A protein surface rich in serine, threonine and alanine gives an antibody little to grip. Small side chains offer limited area to bury, and polar groups pay a price for leaving water unless the binder supplies new partners for them. That was the problem at this site on a phage tail fiber protein from Nocardiopsaceae, where such residues share short strands and loops with a few aromatic, aliphatic and charged ones.

The target sequence: MALAADFRNRLLDGGGVGEAVTASLHTSTAEPTAGSDEVTGGSYARQAITWAAASSGSVSVAQEIAFNVPAGTTVRWVGLWDASSTWLGALKTSTDEVFESAGVARVDPATINLTNQP

The starting antibody Fv: VH: EVQLVQSGAEVKKPGESLKISCKGSGYTFTKGAIGWVRQMPGKGLEWMGVIKVKKSKTRYSPSFQGQVTISADKSISTAYLQWSSLKASDTAMYYCARDMNDLDGVLVSMEYDVWGKGTTVTVSS VL: QSVLTQPPSASGTPGQRVTISCSGSSSNIERTLVYWYQQLPGTAPKLFIYRNNRRPSGVPDRFSGSKSGTSASLAISGLRSEDEADYYCAAVDSSLKAGVFGTGTKVTVL

The predicted pose of the binder on its target:
């Protein structure tokens, strides 16, 4: 998880649910910073996030986020942004998602499921 | 053919009210935001604020909060900037600009891809 | 307050590379996206660089943007007389929750 610990904790408490409002996709192998290696081209665009209510020390998106991605894209990170276009950090995908052809990258509750660590 | 057409030049006296307009055409006006930018004579650009048109949500620069009102009339695809009482220091060029970021959660962005030609406001006694 | 600071001027001869710096902070350049606007004399600004380093359609590829940490840069390679203009960086400041423009740089072609 490439989120700052402070923001991660606010999400898990349910107090930060409205802070992260849009998502982006990134291709870098290293943790991205604001705007680094974001997917470009085709009909790719950032997407809105709706968070599920925090429950039992975990939080996830309420519904799948679908991104159009161009051919030749490898998705490695989901970036998070606030309402003022401020970078909040990134979540590493569980596996690199390779798009040899144009397709749809789907970020679902199983992909973004933050929990308290023992 | 996306355009923002601004109202004409204004010559006013201190204390008078003023409302200038920015009419959008060639795109769906409710999909995006209109920002307002001041440029005093011989000076740089100053961000004044923005209206996200769909829900009429506004954000002002702290320097302009309480000094101007930004609004929009969706039925005629027009955004407005208005003063209740002009000052000589309001003499400037005023631009409107479109941000086509139509995601519901985004209020402030600086991605202004279309600009009006500006409205000159002169306030003198 | 000047949130984004640029040198007041820069110059070069035709064909040279000119760079313009934009100094900000962790609350703006580092954590948000940087934009660059060209303003030709007597005209409205025009978007030249968006999202740190991308060019809109119609902007020549001799214009490029970059950022590192709290600073951003606009480079003009192969300088031409038509590039003589004022250039402004721009970003959102997360502490102000507001857009900000840089102080502006006048580019002169000698």
């Amino acid at each position: 998880m490439a989120l700052a610990a402070d923001f991660r904790n606010r999400l898990l408490d349910g107090g930060g649910v409205g802070e992260a409002v849009t998502a982006s996709l990134h291709t870098s192998t290293a943790e991205p910073t604001a705007g680094s290696d974001e997917v470009t081209g085709g009909s790719y665009a950032r997407q809105a996030i709706t968070w599920a209510a925090a429950s039992s020390g975990s939080v996830s998106v309420a519904q799948e986020i679908a991104f159009n991605v161009p051919a030749g894209t490898t998705v490695r990170w989901v970036g998070l942004w606030d309402a003022s276009s401020t970078w909040l950090g990134a979540l590493k995908t569980s596996t690199d998602e390779v798009f040899e052809s144009a397709g749809v990258a789907r970020v679902d509750p199983a992909t973004i499921n933050l929990t308290n660590q023992p | 053919e996306v355009q923002l057409v601004q109202s004409g030049a204004e010559v006013k006296k201190p204390g008078e009210s003023l409302k200038i307009s920015c009419k959008g055409s060639g795109y769906t006006f409710t999909k995006g935001a209109i920002g307002w930018v001041r440029q005093m004579p011989g000076k740089g650009l100053e961000w004044m604020g923005v209206i996200k048109v769909k829900k009429s949500k506004t954000r002002y620069s702290p320097s302009f909060q309480g000094q101007v009102t930004i609004s929009a009339d969706k039925s005629i695809s027009t955004a407005y900037l208005q003063w209740s009482s002009l000052k000589a220091s309001d003499t400037a060029m005023y631009y409107c600009a479109r941000d086509m970021n139509d995601l519901d959660g985004v209020l402030v962005s600086m991605e202004y891809d279309v600009w009006g030609k500006g409205t000159t406001v002169t306030v003198s006694s | 307050q000047s949130v984004l600071t640029q040198p007041p001027s820069a110059s070069g001869t035709p064909g040279q590379r000119v760079t313009i710096s934009c100094s900000g902070s962790s609350s703006n350049i580092e954590r948000t996206l940087v934009y660059w606007y060209q303003q030709l004399p007597g005209t409205a600004p025009k978007l030249f660089i968006y999202r740190n380093n991308r060019r809109p359609s119609g902007v020549p590829d001799r214009f490029s943007g970059s950022k590192s940490g709290t600073s951003a840069s606009l480079a003009i390679s192969g300088l031409r007389s038509e590039d003589e203009a004022d250039y402004y960086c721009a970003a959102v400041d997360s502490s102000l929750k507001a857009g900000v423009f840089g102080t502006g740089t006048k580019v002169t072609v000698l």

Every structure and binding effect described here came from computer prediction, not from experiment. HC and LC denote the antibody's heavy and light chains, each numbered sequentially. A script chose the swaps, and each variant was compared with the incumbent, the best design up to that point.

In the starting model, CDR-H3 formed backbone hydrogen bonds with the target's Ala83 and Ser85, while HC Leu103 rested against the target's Thr22, Arg46 and Gln47. CDR-L1 and CDR-L3 lay along the target's Trp81 and Ser84 to Trp87, and CDR-L2 reached the loop running from the target's Ala34 to Thr40.

## Round 1: HC 105 and LC 54

The opening variant was HC Gly105→Tyr + LC Arg54→Tyr. The glycine had grazed the target's Val21 and Ala83, while the arginine had hydrogen-bonded to the backbone of the target's Glu38 and leaned on Thr40.

The result was expected to be a much weaker binder, and no reliable complex emerged. Losing the arginine's hydrogen bond or crowding a ring into the glycine's place could each have been responsible.

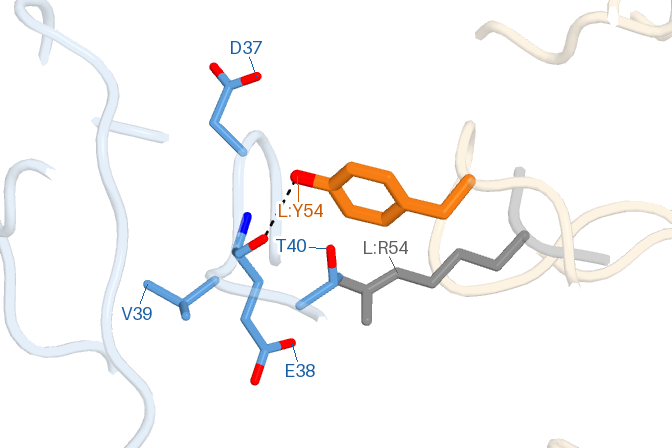
LC Arg54→Tyr near the target's Asp37, Glu38, Val39 and Thr40, with the old side chain in gray, the new one in orange and target residues in blue. Here and below, any dashes link polar atoms that lie close in one sampled model; only those that persist from model to model count as bonds in the text.

## Round 2: HC 107 and LC 54

HC Leu107→Met + LC Arg54→Lys changed the same arginine, along with a leucine whose backbone paired with that of the target's Ala83.

This variant was expected to be a weaker binder, and its placement was uncertain. Lysine keeps the positive charge but lacks arginine's flat, multi-donor guanidinium group. That may have mattered, although the methionine could equally have been the cause.

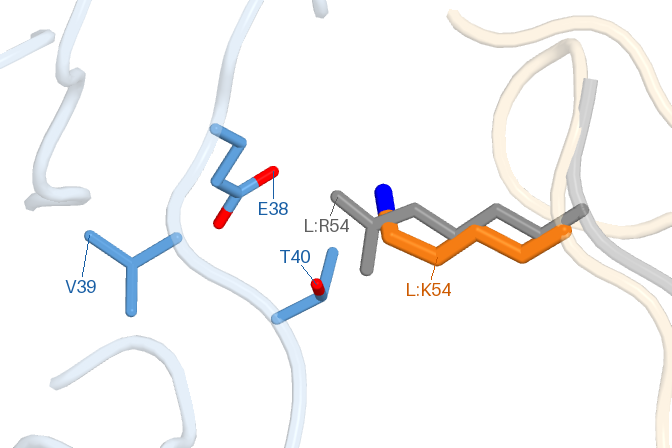
LC Arg54→Lys beside the target's Glu38, Val39 and Thr40.

## Round 3: LC 30 and LC 52

Both residues in LC Glu30→Phe + LC Asn52→Phe faced the target's Ala34. The glutamate had only brushed it, whereas the asparagine had hydrogen-bonded to its backbone.

A much weaker binder was expected, with no trustworthy binding mode. Phenylalanine cannot replace the asparagine's hydrogen bond, and the added rings may have been too bulky for this loop.

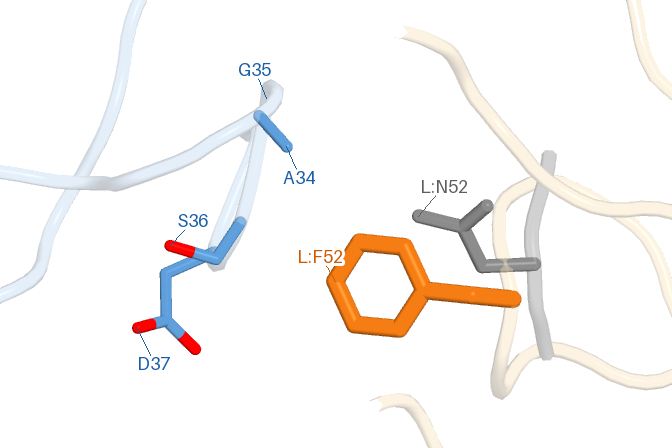
LC Asn52→Phe next to the target's Ala34, Gly35, Ser36 and Asp37.

## Round 4: HC 108 and LC 92

Next came HC Val108→Lys + LC Val92→Ala. The HC valine had used its backbone to hydrogen-bond with the target's Ala83 and Ser85, and the LC valine had sat against the target's Ser84.

The pair was expected to make a much weaker binder, and the prediction could not settle on a pose. A long, charged lysine may fit poorly where the backbones approach so closely, while alanine would cover less of the serine.

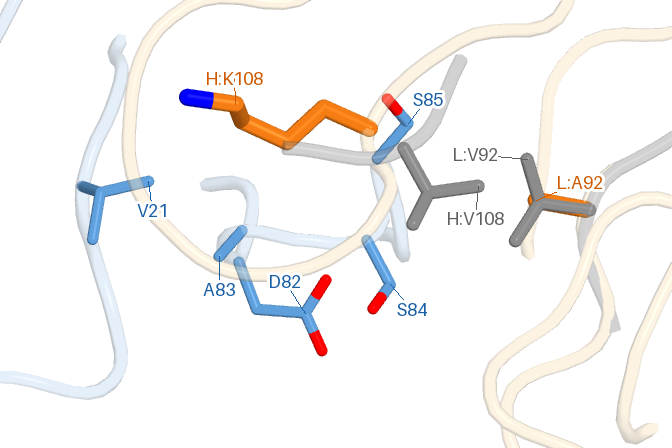
HC Val108→Lys + LC Val92→Ala, laid onto the earlier design's pose, with the target's Val21 and Asp82 to Ser85.

## Round 5: HC 105

HC Gly105→Arg put a long side chain on the residue that had skimmed the target's Val21 and Ala83.

It was expected to be a stronger binder and became the incumbent. The arginine lay against the target's Val21 and hydrogen-bonded to the backbone of Ile49. With no other swap present, the gain belonged to this position, probably because the side chain reached surface that glycine had left unused.

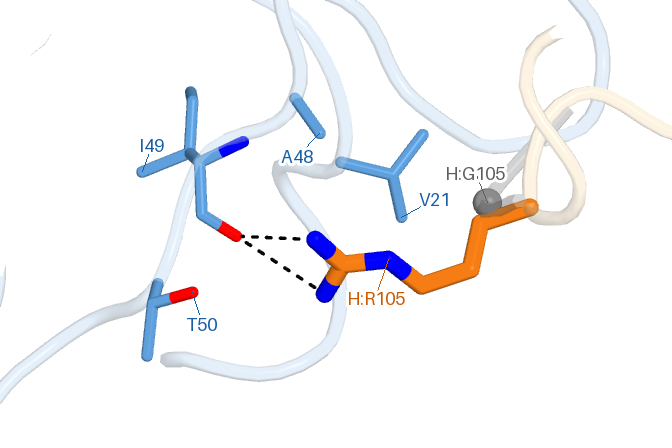
HC Gly105→Arg with the target's Val21, Ala48, Ile49 and Thr50.

## Round 6: HC 107

HC Leu107→Phe altered the leucine that shared a backbone hydrogen bond with the target's Ala83.

This swap alone was expected to give a much weaker binder, with no dependable docked structure. A backbone bond can in principle survive a side-chain change, so the rigid ring may have disturbed the loop's shape or approach.

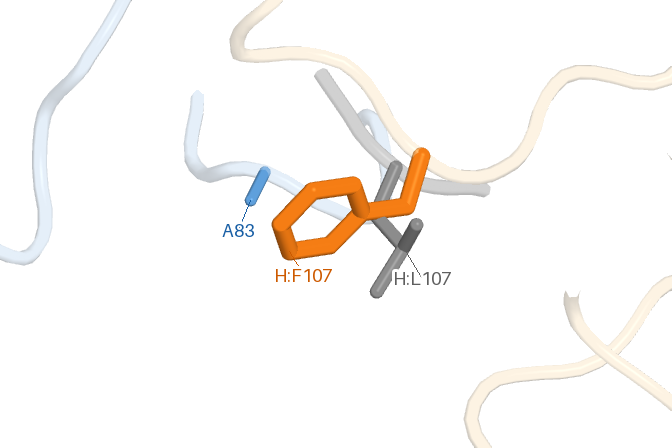
HC Leu107→Phe beside the target's Ala83.

## Round 7: LC 31 and LC 97

LC Arg31→Leu + LC Lys97→Gln removed two positive charges. The arginine had rested on the target's Thr86 and paired backbones with Trp87, while the lysine had made glancing contact with the target's Asp82 and Ser84.

The variant was expected to be a much weaker binder and could not be placed reliably. The arginine's closer involvement made it the likelier loss, but the lysine may have contributed some attraction to the aspartate.

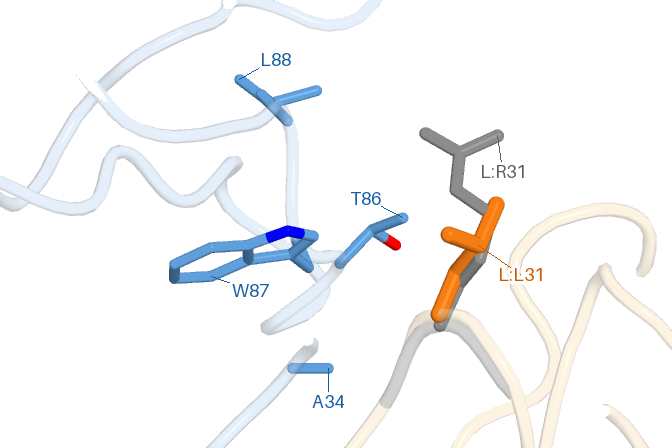
LC Arg31→Leu among the target's Ala34, Thr86, Trp87 and Leu88.

## Round 8: HC 107 and LC 92

HC Leu107→Val + LC Val92→Asn revisited the backbone partner of the target's Ala83 and the valine covering the target's Ser84.

The expectation was a weaker binder. HC Val107 kept the backbone bond, and LC Asn92 formed a hydrogen bond to the backbone of the target's Ser84. Elsewhere, LC Arg54 settled against the target's Glu38, but LC Thr32 lost contact with the target's Thr86. The new bond perhaps failed to repay the lost packing and the cost of taking an amide out of water.

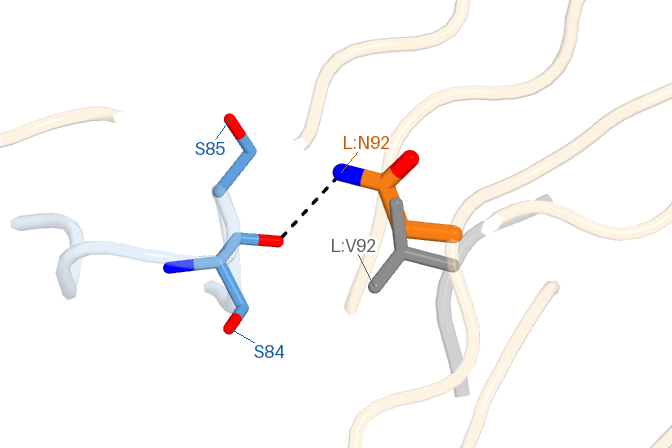
LC Val92→Asn with the target's Ser84 and Ser85.

## Round 9: HC 109 and LC 51

In HC Ser109→Gly + LC Arg51→Phe, the serine had been just within reach of the target's Ser85. The arginine had stood near the target's Arg46, a like charge.

A much weaker binder was expected, and the complex was left unresolved. Removing an apparent repulsion was therefore not enough. Glycine may have loosened CDR-H3, or the arginine may have been helping through the target's nearby Glu38.

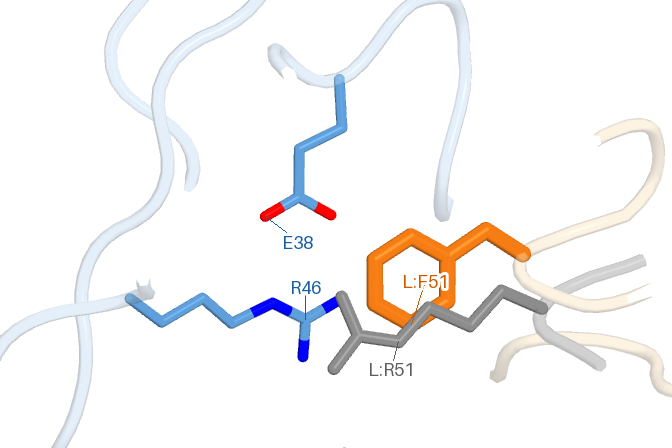
LC Arg51→Phe near the target's Glu38 and Arg46.

## Round 10: HC 105 and LC 30

HC Arg105→Val + LC Glu30→Thr shortened two side chains. The arginine had contacted the target's Val21 and the backbone of Ile49, and the glutamate had lightly touched the target's Ala34.

This combination was expected to be a stronger binder and took over as incumbent. The valine kept contact with the target's Val21 without the hydrogen bond, and the threonine stayed marginal. HC Leu103 also lost contact with the target's Arg46. These contacts did not explain the gain, and neither swap could be credited separately.

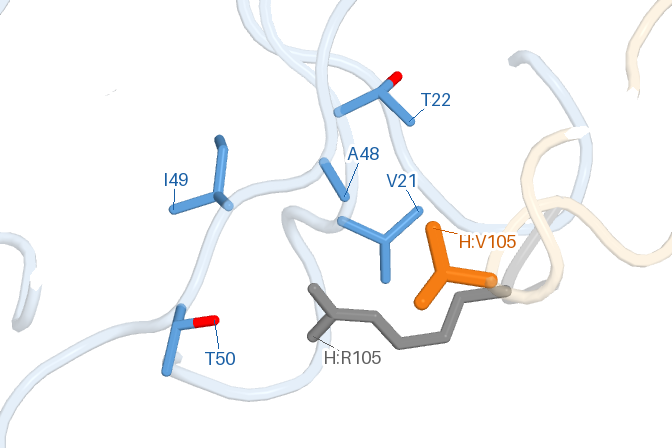
HC Arg105→Val with the target's Val21, Thr22 and Ala48 to Thr50.

## Round 11: HC 106

HC Val106→Ile slightly enlarged a residue in loose contact with the target's Thr22, Ala83 and Ser85.

The variant was expected to be a weaker binder. Isoleucine fitted against the target's Thr22, but LC Arg31 and LC Arg54 lost hydrogen bonds to the backbones of the target's Trp87 and Glu38, respectively. The extra bulk may have shifted the antibody enough to strain distant contacts.

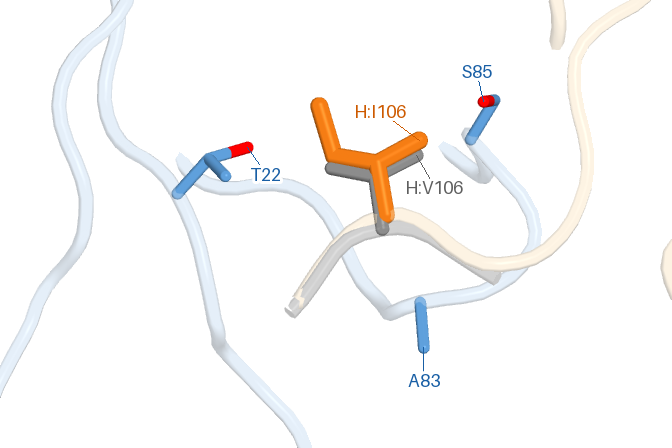
HC Val106→Ile near the target's Thr22, Ala83 and Ser85.

## Round 12: HC 107 and LC 92

HC Leu107→Phe + LC Val92→Asp again changed the residues facing the target's Ala83 backbone and Ser84.

It was expected to be a much weaker binder, with no credible pose. The phenylalanine had already done comparable damage alone in round 6, so little could be learned about the aspartate.

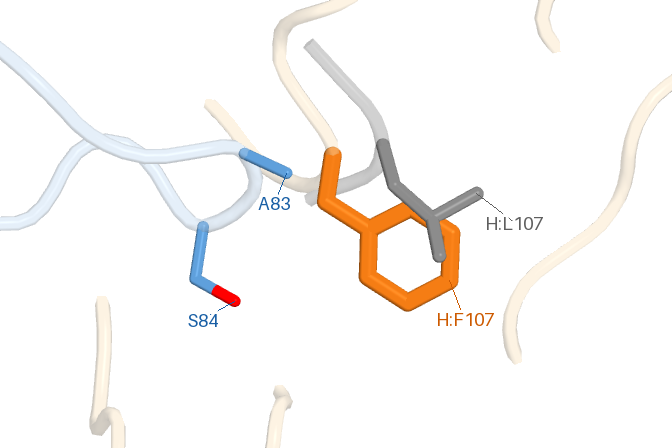
HC Leu107→Phe by the target's Ala83 and Ser84.

## Round 13: HC 105 and LC 33

HC Val105→Thr + LC Leu33→Glu made two hydrophobic positions polar. The valine had lain against the target's Val21, and the leucine against the target's Trp81.

A stronger binder was expected, and this became the incumbent. Threonine, shaped much like valine, kept the contact with the target's Val21 and added a hydrogen bond to its backbone. The glutamate touched the target's Trp81 and Gly35 and formed a salt bridge with Arg46, despite lying near the like-charged Glu38.

Nearby, LC Arg54 traded its bond to the backbone of the target's Glu38 for a salt bridge with that residue. HC Leu103 and LC Arg51 both came to rest against the target's Arg46. Adding polar partners while preserving packing probably helped, though the two swaps' shares remained unknown.

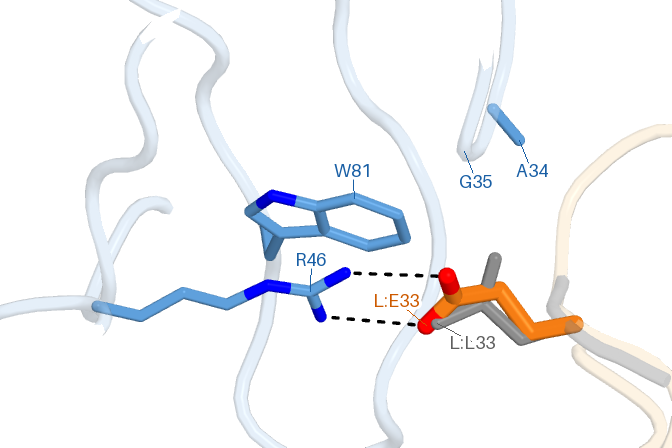
LC Leu33→Glu with the target's Ala34, Gly35, Arg46 and Trp81.

## Round 14: HC 106

HC Val106→Leu returned to the valine that loosely bordered the target's Thr22, Ala83 and Ser85.

This one was expected to be a weaker binder. Leucine pressed against the target's Ala83 and Ser85, and HC Leu103 gained contact with the target's Thr22 and Ala48. The added contacts did not account for the decline, although a larger residue may have strained the loop.

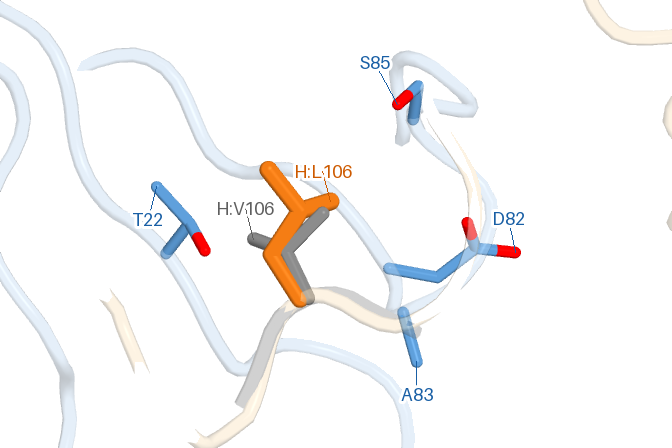
HC Val106→Leu among the target's Thr22, Asp82, Ala83 and Ser85.

## Round 15: HC 106 and LC 92

HC Val106→Tyr + LC Val92→Leu enlarged both the valine skirting the target's Thr22, Ala83 and Ser85 and the one resting on the target's Ser84.

The outcome was expected to be a much weaker binder, without a well-defined complex. Crowding at HC 106 would agree with rounds 11 and 14, but the leucine may also have contributed.

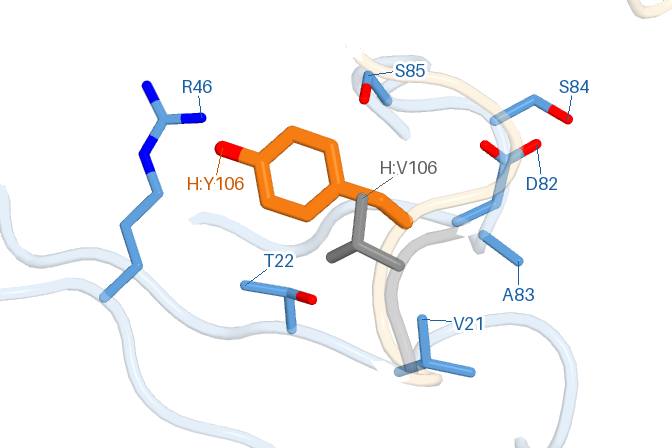
HC Val106→Tyr + LC Val92→Leu, laid onto the earlier design's pose, with the target's Val21, Thr22, Arg46 and Asp82 to Ser85.

## Round 16: HC 105 and LC 51

HC Thr105→Ile + LC Arg51→Trp replaced the threonine that touched and hydrogen-bonded to the target's Val21, and the arginine lying against the target's Arg46.

The variant was expected to be a much weaker binder, and its position was again uncertain. Isoleucine lacks the hydroxyl, but so did the valine tolerated earlier. Suspicion thus leaned toward the tryptophan, especially after round 9, though neither swap was isolated.

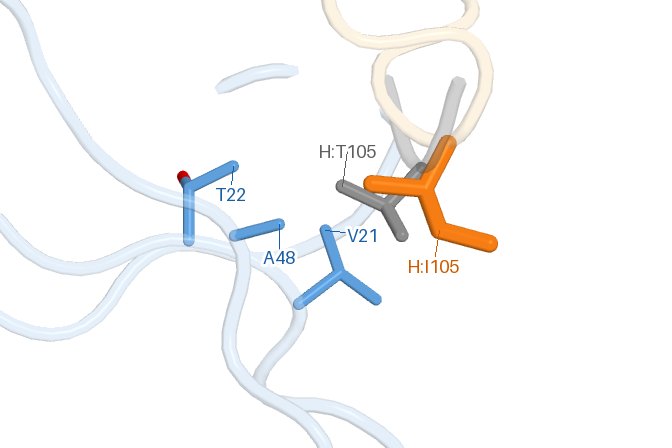
HC Thr105→Ile near the target's Val21, Thr22 and Ala48.

The best design overall came from round 13 and carried HC Gly105→Thr + LC Glu30→Thr + LC Leu33→Glu relative to the start. It was expected to be a much stronger binder than the starting antibody, and its interface was modelled with confidence.

The final sequence: VH: EVQLVQSGAEVKKPGESLKISCKGSGYTFTKGAIGWVRQMPGKGLEWMGVIKVKKSKTRYSPSFQGQVTISADKSISTAYLQWSSLKASDTAMYYCARDMNDLDTVLVSMEYDVWGKGTTVTVSS VL: QSVLTQPPSASGTPGQRVTISCSGSSSNITRTEVYWYQQLPGTAPKLFIYRNNRRPSGVPDRFSGSKSGTSASLAISGLRSEDEADYYCAAVDSSLKAGVFGTGTKVTVL

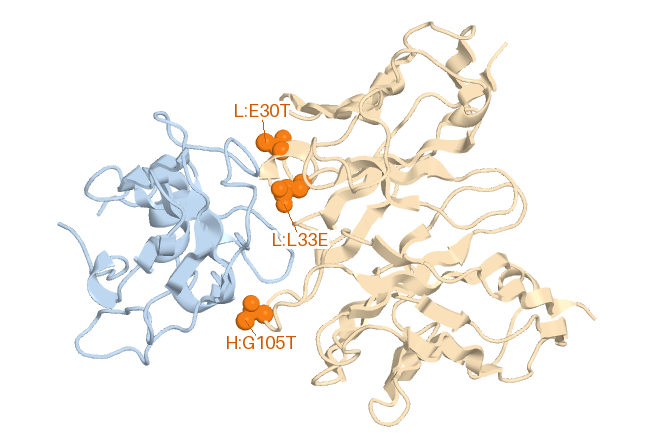
The whole final complex, with the target in pale blue, the binder in pale orange and side chains that differ from the start as orange spheres.

## What this target wants

The predictions favored an interface built on the target's exposed backbone: HC Leu107 and Val108 at its Ala83 and Ser85, LC Arg31 at its Trp87, and LC Asn52 at its Ala34. Modest side chains supplied the surrounding packing, with LC Val92 on the target's Ser84, LC Thr32 and Ser94 on its Thr86, and HC Leu103 on its Arg46 and Gln47.

HC 105 did best with a side chain able to reach the target's Val21, and the leading design used threonine to combine packing with a hydrogen bond. At the charged patch, the favored arrangement placed LC Glu33 opposite the target's Arg46 and LC Arg54 opposite its Glu38, with LC Arg51 retained alongside.

The predictions argued most directly against enlarging HC Val106 or putting phenylalanine at HC 107. Every variant that introduced an aromatic ring, or replaced LC Arg31, Arg51, Arg54 or Val92, was also expected to be a weaker binder, although nearly all of that evidence came from paired swaps. Overall, the models favored compact side chains and well-placed polar partners over added hydrophobic bulk.